# A minibinder against a cyanophycin synthase-like N-terminal domain

The surface covered by this binder combined several strands, their neighbouring loops and parts of two helices. It belonged to a cyanophycin synthase-like N-terminal domain-containing protein from Oxalobacteraceae, and the sequence used may be just one domain of that protein.

Target sequence: MRIIDQRYLSSDNRYSTQPCLLSILEVDDAPATPAALASLDQRLLALLPGVRSHSGLVGMRGDDVPQIVRVVQQVALELRRLALNEVTVGFVGVVPRMQGRYRLVLPYAAKNAAAPALRIATQMVSALRAGRAFNLPAAVARLRALADRRLTARPAVAAAA

Starting binder, 78 residues: DEISEDERAYRMILTMLKPFIEFLQKIDSEDRLKDIYRILKKKLKTITDENEKQFYQNILQFIRARLLEANDDFDFSD

Co-folded model of the target and the binder:
Amino acid sequence: MRIIDQRYLSSDNRYSTQPCLLSILEVDDAPATPAALASLDQRLLALLPGVRSHSGLVGMRGDDVPQIVRVVQQVALELRRLALNEVTVGFVGVVPRMQGRYRLVLPYAAKNAAAPALRIATQMVSALRAGRAFNLPAAVARLRALADRRLTARPAVAAAA
Amino acid sequence: DEISEDERAYRMILTMLKPFIEFLQKIDSEDRLKDIYRILKKKLKTITDENEKQFYQNILQFIRARLLEANDDFDFSD
Repeated sequence: MRIIDQRYLSSDNRYSTQPCLLSILEVDDAPATPAALASLDQRLLALLPGVRSHSGLVGMRGDDVPQIVRVVQQVALELRRLALNEVTVGFVGVVPRMQGRYRLVLPYAAKNAAAPALRIATQMVSALRAGRAFNLPAAVARLRALADRRLTARPAVAAAA
Repeated sequence: DEISEDERAYRMILTMLKPFIEFLQKIDSEDRLKDIYRILKKKLKTITDENEKQFYQNILQFIRARLLEANDDFDFSD
């Protein structure tokens, strides 16, 4: 699965009163079996015990959103909570008439971390599905640095803050 | 490792959100959801505490999602 498009939506848009990142996630894999989803869930909870706090807080459009897409959204929300202490409710829906494509909408406060948080969430879910390790502390630290706008790679921007 | 005061406040917000969201899920009237939306949006303008502000923003986000689920072309511009 991969992110194929992203757009920033200004405040008071159709999804939220807050600014949002709208992402299109493409899932071209065979549907996960219940056993594979249960295994993913156990590995995910071992690494991100707070991820279940977001279940039920994600708004949805339609019944055809696969569980794996919902998991990606929940992981993105939990990464942002850990890195940025952000509490948001997201939206997940199908892209009409386009199989395997889903809308993920994440309200944000820290614009620079919004797209990276979703990208890291998809990488984490893909790694855990494959039985691979994932470096959570490094991912959280990276998100914090991006949101702070004090990234050492651009000192002039950091000094202006 | 240590739970910060901000993280404790976040956990409190999530605990309060779930029952409210469950209540909103039972409302099947678009007009009633829109009325709740307007009331809370007006209240949000008076809130200065960031955690309380975020609580109401999450409720408004959920109401938008419910209305978009029923009608993808729903207009929130009021």

All structures and binding effects described here were inferred by computation, and none was observed experimentally. A script made each variant from the incumbent, the best design up to that point.

## Binder helices 1 and 3

The first variant combined L17->F and K18->T in helix 1 with L68->E in helix 3, and predicted affinity decreased. Neither it nor the starting design had a reliably modelled binding position, so contacts offered no explanation. The start remained the incumbent.

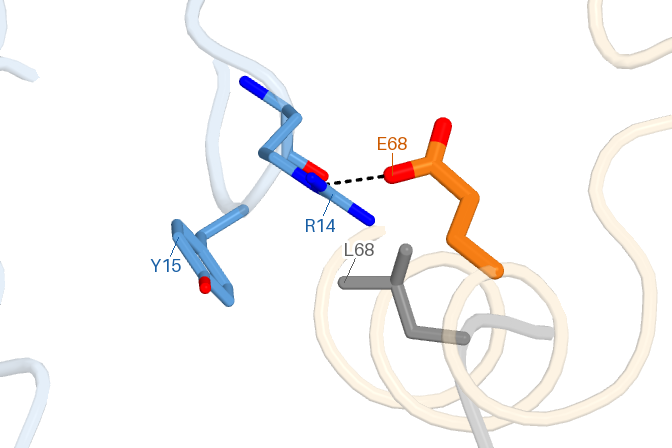
L68->E near target R14 and Y15, with the old side chain gray, the new one orange and target residues blue. Dashes in these pictures mark polar contacts in a single prediction; only those that persist from model to model count as bonds in the text.

Y10->A and I21->V in helix 1, together with E69->Q in helix 3, were predicted to boost binding greatly. The binder now had a defined position, with A10 against target N85 and V21 against target L57. Binder Q69 rested on target M60 and F91 and hydrogen-bonded to the backbone of target M60 and V92. Smaller side chains may have let helix 1 approach, and an amide can donate hydrogen bonds that a carboxylate cannot, but no substitution was isolated. This variant became the incumbent.

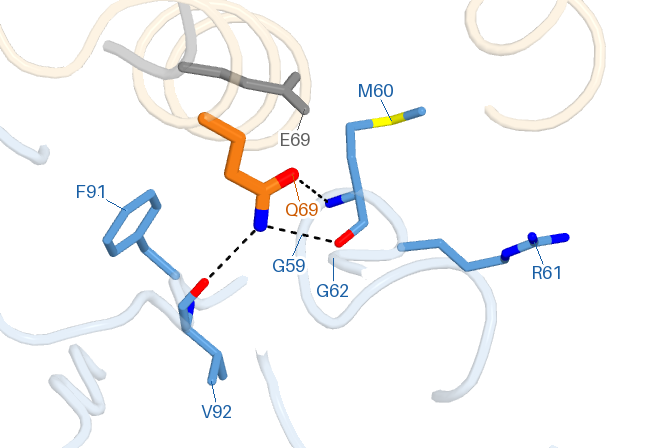
E69->Q with target G59, M60, R61, G62, F91 and V92.

With L14->M in helix 1, Q54->H in helix 3 and D72->M in the loop after it, predicted affinity decreased sharply. Binder M14 added contacts with target L57 and R81, and binder H54 gained a backbone hydrogen bond at target V87. However, D72 had formed salt bridges with target R14 and R103, which methionine only brushed, and binder R64 lost its bond to the target R14 backbone. The missing charge was a plausible cause.

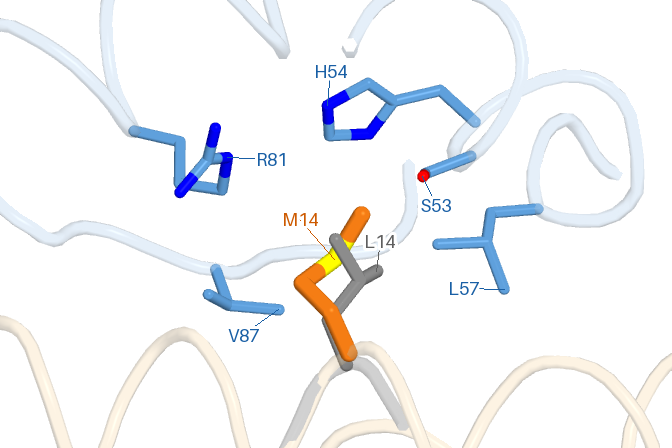
L14->M with target S53, H54, L57, R81 and V87.

## The target loop from D12 to Q18 and the nearby strands

The helix 3 substitutions R64->Y, A65->S and R66->V were predicted to diminish binding. Unlike the arginine, binder Y64 neither bonded to the backbone of target N13 nor lay against target S16, perhaps because a rigid ring followed this loop less well. Binder S65 met target G59, which V66 only grazed.

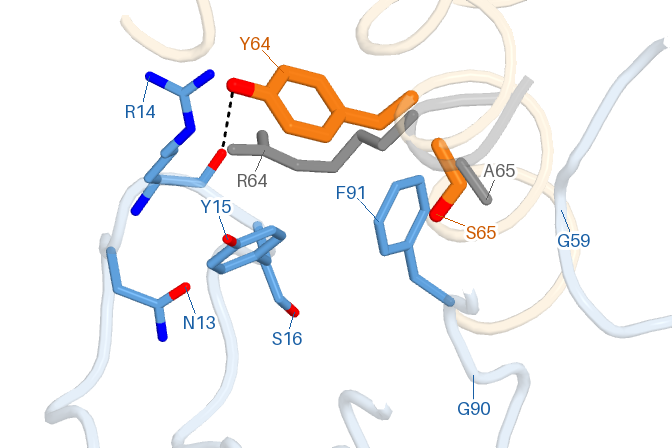
R64->Y and A65->S with target N13 to S16, G59, G90 and F91.

Predicted affinity increased with Q61->T, A65->M and A70->L, also in helix 3. Binder A65 had hardly reached target G90 and F91, whereas methionine spread across V89, G90, F91 and P107, a nonpolar patch suited to a long, flexible side chain. Binder T61 kept the hydrogen bond to target S16 but gave up the Y15 and P107 contacts, and L70 just touched target R61. Binder R64 also paired with target D12. All three substitutions were carried forward.

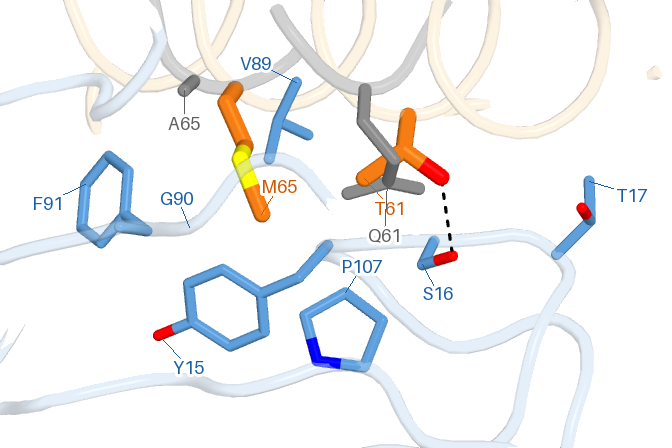
Q61->T and A65->M with target Y15, S16, T17, V89, G90, F91 and P107.

K18->Q and K26->Q in helix 1 left predicted affinity essentially unchanged. Binder Q18 hydrogen-bonded to the backbone of target S53, which the lysine had only skimmed, and position 26 had no lasting contact either way. The new bond brought no evident benefit, and the incumbent stayed.

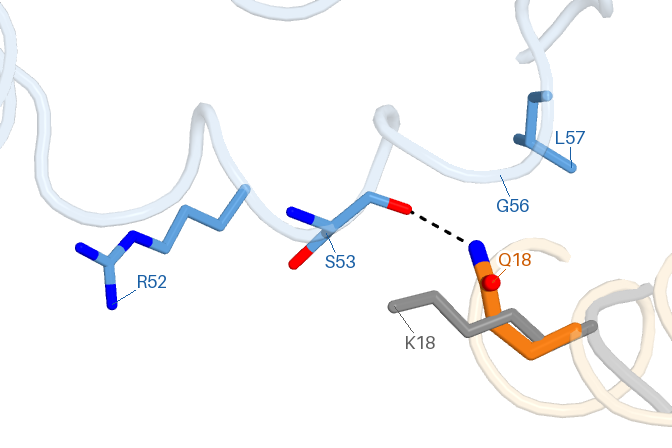
K18->Q with target R52, S53, G56 and L57.

A variant carrying E7->D in helix 1, M65->A and the loop substitution D73->E was predicted to diminish binding. Binder D7 gained a salt bridge with target R81, and position 73 remained marginal. Alanine at 65 only grazed target G59 and F91, so uncovering the nonpolar patch probably cost more than the bridge supplied.

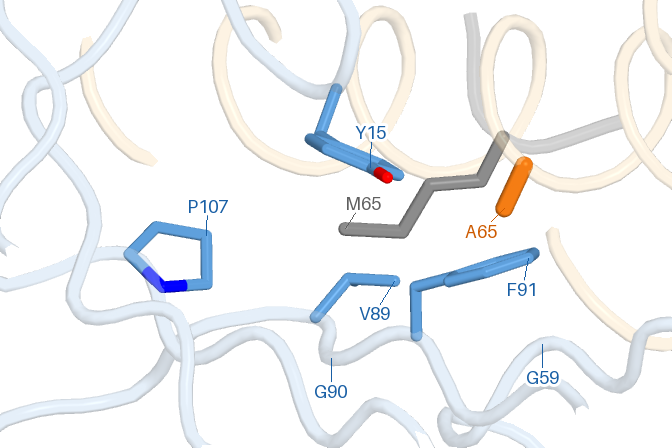
M65->A with target Y15, G59, V89, G90, F91 and P107.

## The two ends of the interface, at target N85 and R14

Predicted affinity decreased with S4->N in the N-terminal loop, E7->Y and D73->E. Binder Y7 leaned on target L82, but position 4 lost its light touch on target N85, and binder A10 left that residue too. The bulky ring may have displaced the start of helix 1.

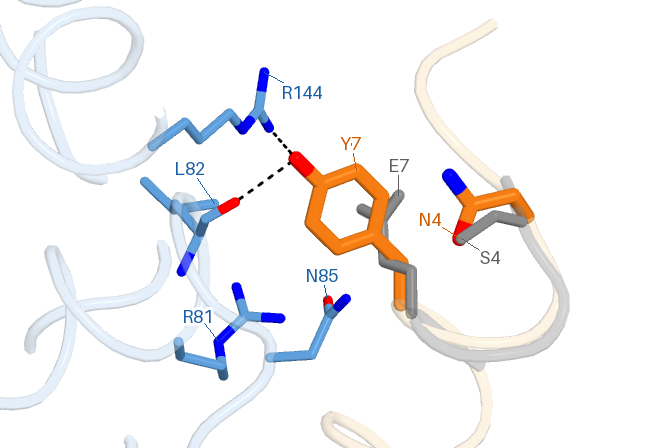
E7->Y and S4->N with target R81, L82, N85 and R144.

L17->V, K18->I and L68->Q were predicted to leave binding about the same. The shorter binder V17 loosened its contact with target L57, while I18 settled against target S53. Binder Q68 lay against target R14, Y15 and F91 as leucine had, suggesting that this site accepted a polar residue of similar size. The variant was not kept.

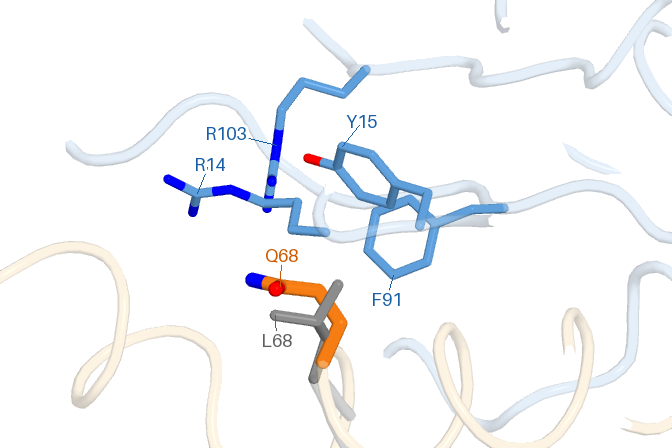
L68->Q with target R14, Y15, F91 and R103.

D6->F, E7->S and Q54->M together were predicted to diminish binding. Binder positions 6 and 7 kept similar contacts around target N85 and R81, and M54 sat closer to target V87, though binder L14 left target S53. These small differences explained little; removing acidic residues near target R81 may have mattered.

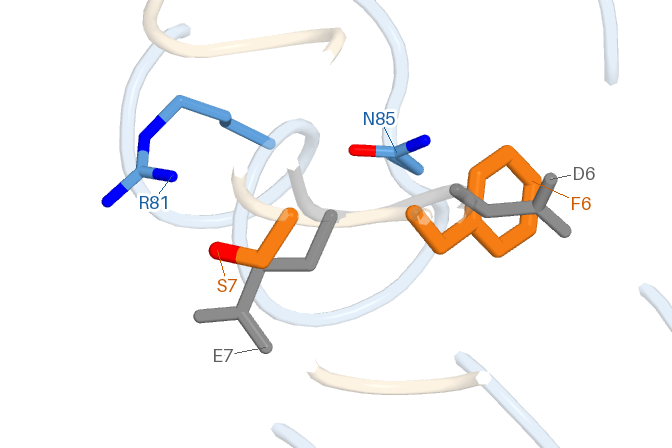
D6->F and E7->S with target R81 and N85.

## Target S53 to L57 and V87 to V89

A large decrease in predicted affinity followed L14->K and K18->W in helix 1 and N58->E in helix 3. Binder L14 had nestled among target S53, H54, L57 and V87. Lysine bonded to S53 but lost H54 and L57, and put a positive charge beside target R81. Binder E58 bonded to target Q18 and the V89 backbone but lost asparagine's bond to the V87 backbone. Both changes plausibly outweighed the broad contact of W18 with target S53 to S55 and L57.

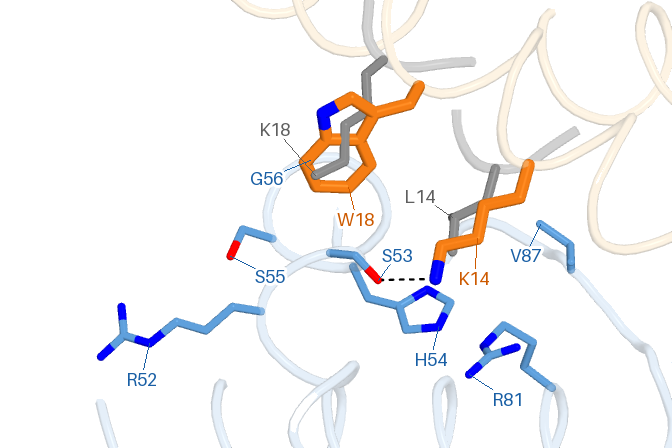
L14->K and K18->W with target R52 to G56, R81 and V87.

For E7->T, T61->N and L68->Q, predicted affinity held roughly steady. Binder T7 hydrogen-bonded to target N85, N61 bonded to target S16, T17 and Q18, and Q68 again kept leucine's neighbours. Meanwhile, position 61 left target V89, binder Q69 lost its bonds at target M60 and R61, and D72 lost its backbone bond to target R14. Gains and losses may have cancelled, and the incumbent was retained.

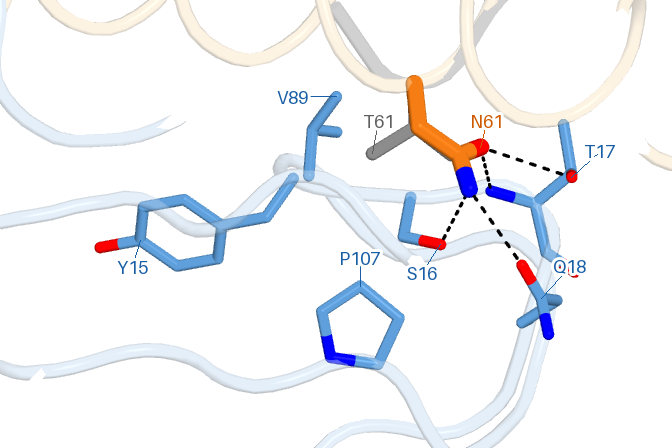
T61->N with target Y15 to Q18, V89 and P107.

## The target's charged side chains

E7->Q, A10->P and D72->N were predicted to diminish binding. Binder Q7 and P10 both engaged target R81, but binder D6 left target N85 and L14 left target S53, possibly because proline disturbed helix 1. Neutral N72 rested on target R61, without aspartate's salt bridge to target R103 or its backbone bond to target R14.

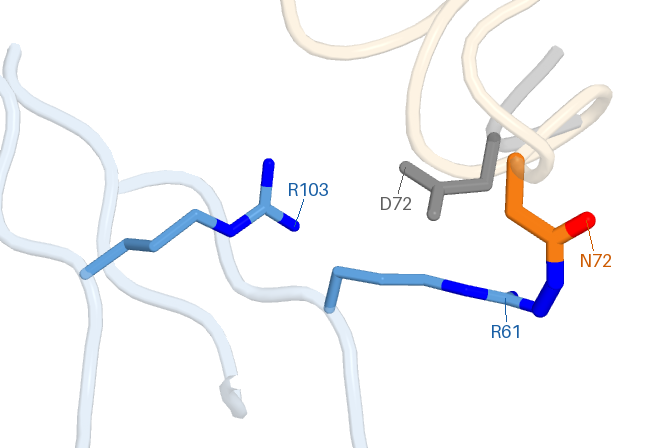
D72->N with target R61 and R103.

Predicted affinity also decreased with N58->G and R64->Q. Glycine lacked the amide through which binder N58 had bonded to the backbone of target V87 and V89, and it tends to destabilize helices. Binder Q64 still followed target N13 to S16 but lost the salt bridge to target D12, while binder D72 lost its bridge to target R103. Either substitution could have been responsible.

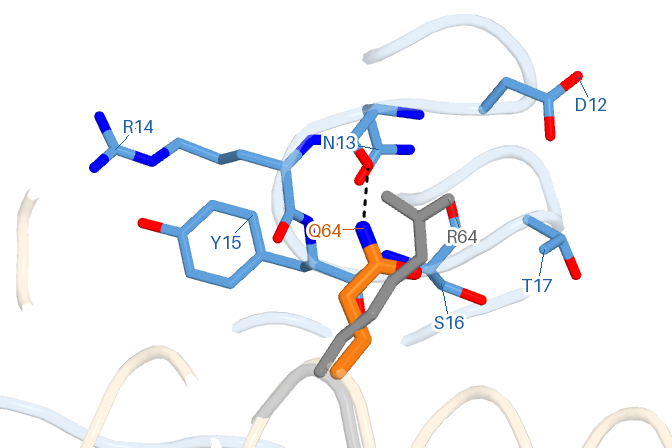
R64->Q with target D12 to T17.

The pair Y37->W in helix 2 and M65->E was predicted to diminish binding severely. Binder position 37 lost only a faint contact with target T17. Binder E65 formed a salt bridge with target R61 and kept F91 but abandoned V89, G90 and P107, and binder L68 came off target Y15. As with alanine, leaving the nonpolar patch uncovered was the likely problem.

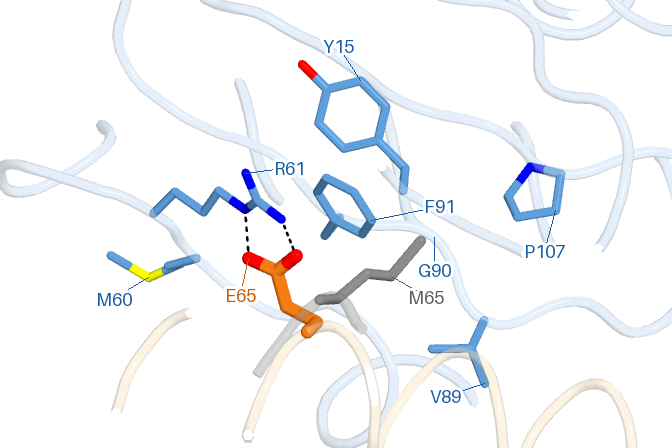
M65->E with target Y15, M60, R61, V89, G90, F91 and P107.

With E7->V, R11->W and K18->Y, all in helix 1, predicted affinity decreased. Binder W11 replaced a like-charge approach to target R81 with contacts on target S53, R81 and V87, while V7 met target N85 and V87, and Y18 met target G56. The whole binder shifted, however, taking D6 and A10 off target N85 and I13 off target V87. The rings may have been too large for the earlier fit.

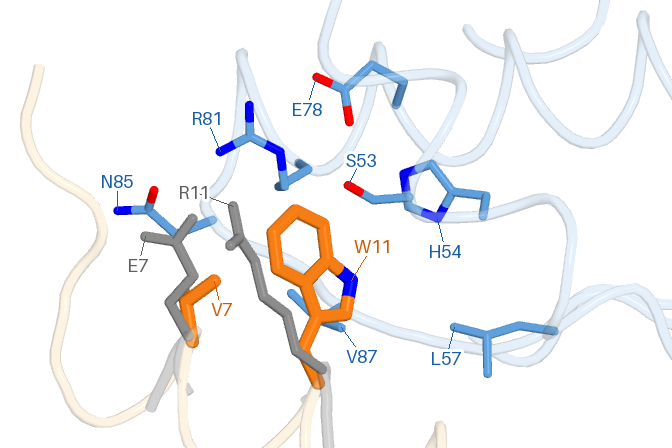
R11->W and E7->V, with the old binder overlaid on the new pose, beside target S53, H54, L57, E78, R81, N85 and V87.

## Binder position 18 and the end of helix 3

K18->Q combined with R64->K was predicted to boost binding. Binder Q18 bonded to the target S53 backbone and lay against target L57. Binder K64 lost the salt bridge to target D12 but kept the target N13 backbone bond and added R14 to its Y15 and S16 contacts, while binder Q69 gained target G59. Since K18->Q had been neutral alongside K26->Q, the lysine or the combination probably mattered. This variant became the incumbent.

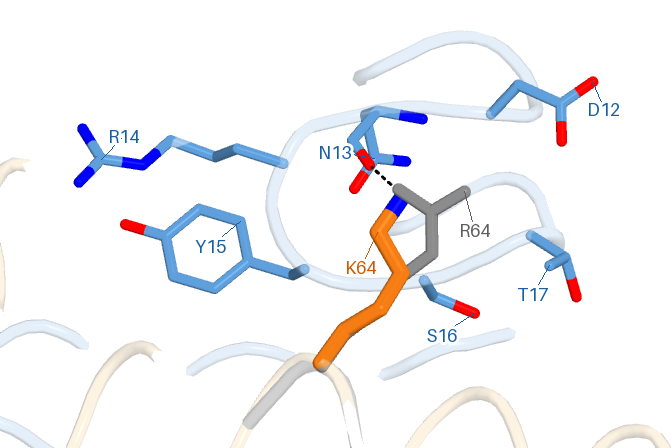
R64->K with target D12 to T17.

Predicted affinity decreased steeply with A10->M, N58->R and L68->M. Binder M10 reached target R81 and V87 as well as N85, and M68 kept leucine's partners. Binder R58 held on to target V87 but lost T88 and the V89 backbone bond, and binder Q18 and Q69 lost contacts too. Larger residues at 10 and 58 may have pried the helices out of place.

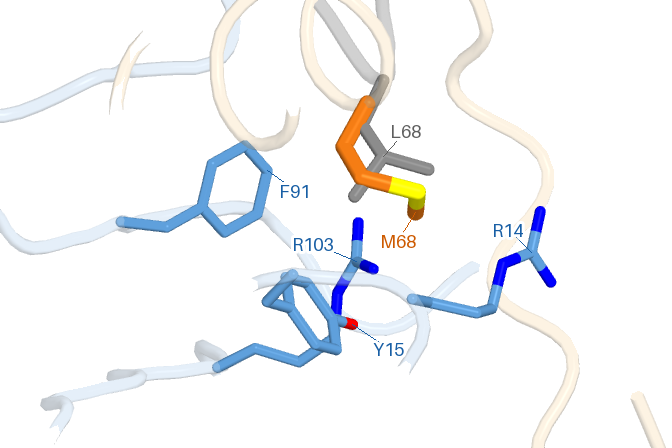
L68->M with target R14, Y15, F91 and R103.

Q18->R, F23->I and D72->P were predicted to diminish binding. Binder R18 bonded to the backbone of target R52, S53 and S55, but both it and binder L17 came away from target L57. Position 23 had no stable target contact before or after. Binder P72 kept the backbone bond to target R14 but lost the salt bridges to target R14 and R103, again suggesting that the charge mattered.

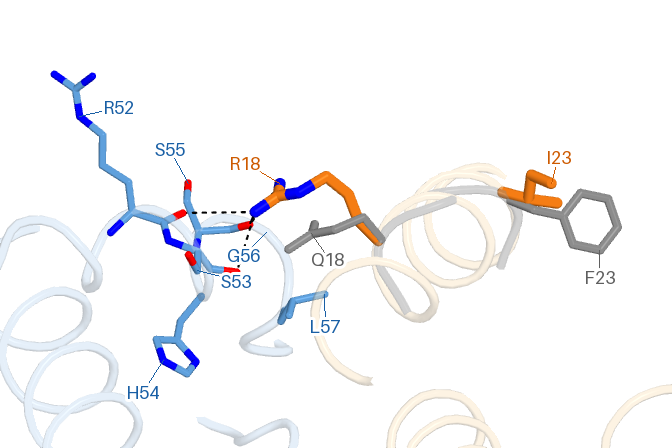
Q18->R and F23->I with target R52 to L57.

## The complete interface

The best design carried Y10->A, K18->Q, I21->V, Q61->T, R64->K, A65->M, E69->Q and A70->L. Its predicted affinity was far above that of the start, and its interface was modelled with confidence.

Final binder: DEISEDERAARMILTMLQPFVEFLQKIDSEDRLKDIYRILKKKLKTITDENEKQFYQNILTFIKMRLLQLNDDFDFSD

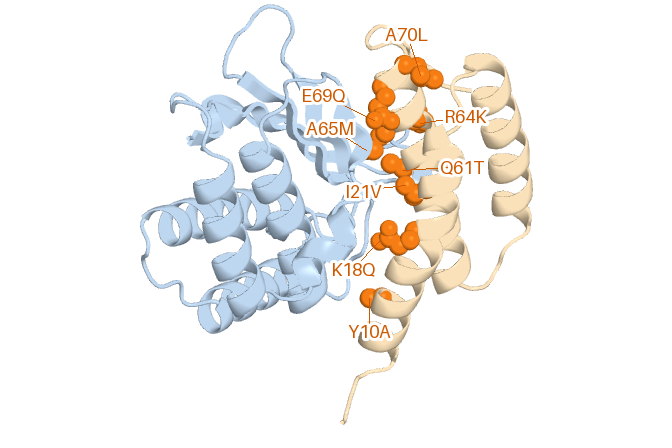
The final complex, with the target pale blue, the binder pale orange and side chains that differ from the start as orange spheres.

Because substitutions came in groups, the preferences at single positions remained inferences. In helix 3, the predictions favored methionine at 65 over target V89, G90, F91 and P107, asparagine at 58 against the backbone of target V87 and V89, and glutamine at 69 beside target M60. Along the target's N13 to S16 loop, they favored a small hydrogen-bonding residue at 61 and a flexible, positive one at 64, preferably lysine. Binder position 68 accepted leucine or glutamine, and position 72 did best as aspartate facing target R14 and R103.

In helix 1, the predictions favored alanine at 10 beside target N85, leucine at 14 among target S53, H54 and V87, and aliphatic residues at 17 and 21 against target L57, with glutamine suitable at 18. They argued against bulky aromatics on this face, lysine at 14 near target R81, replacing N58, neutralizing D72, and giving up the nonpolar cover at 65 for a salt bridge.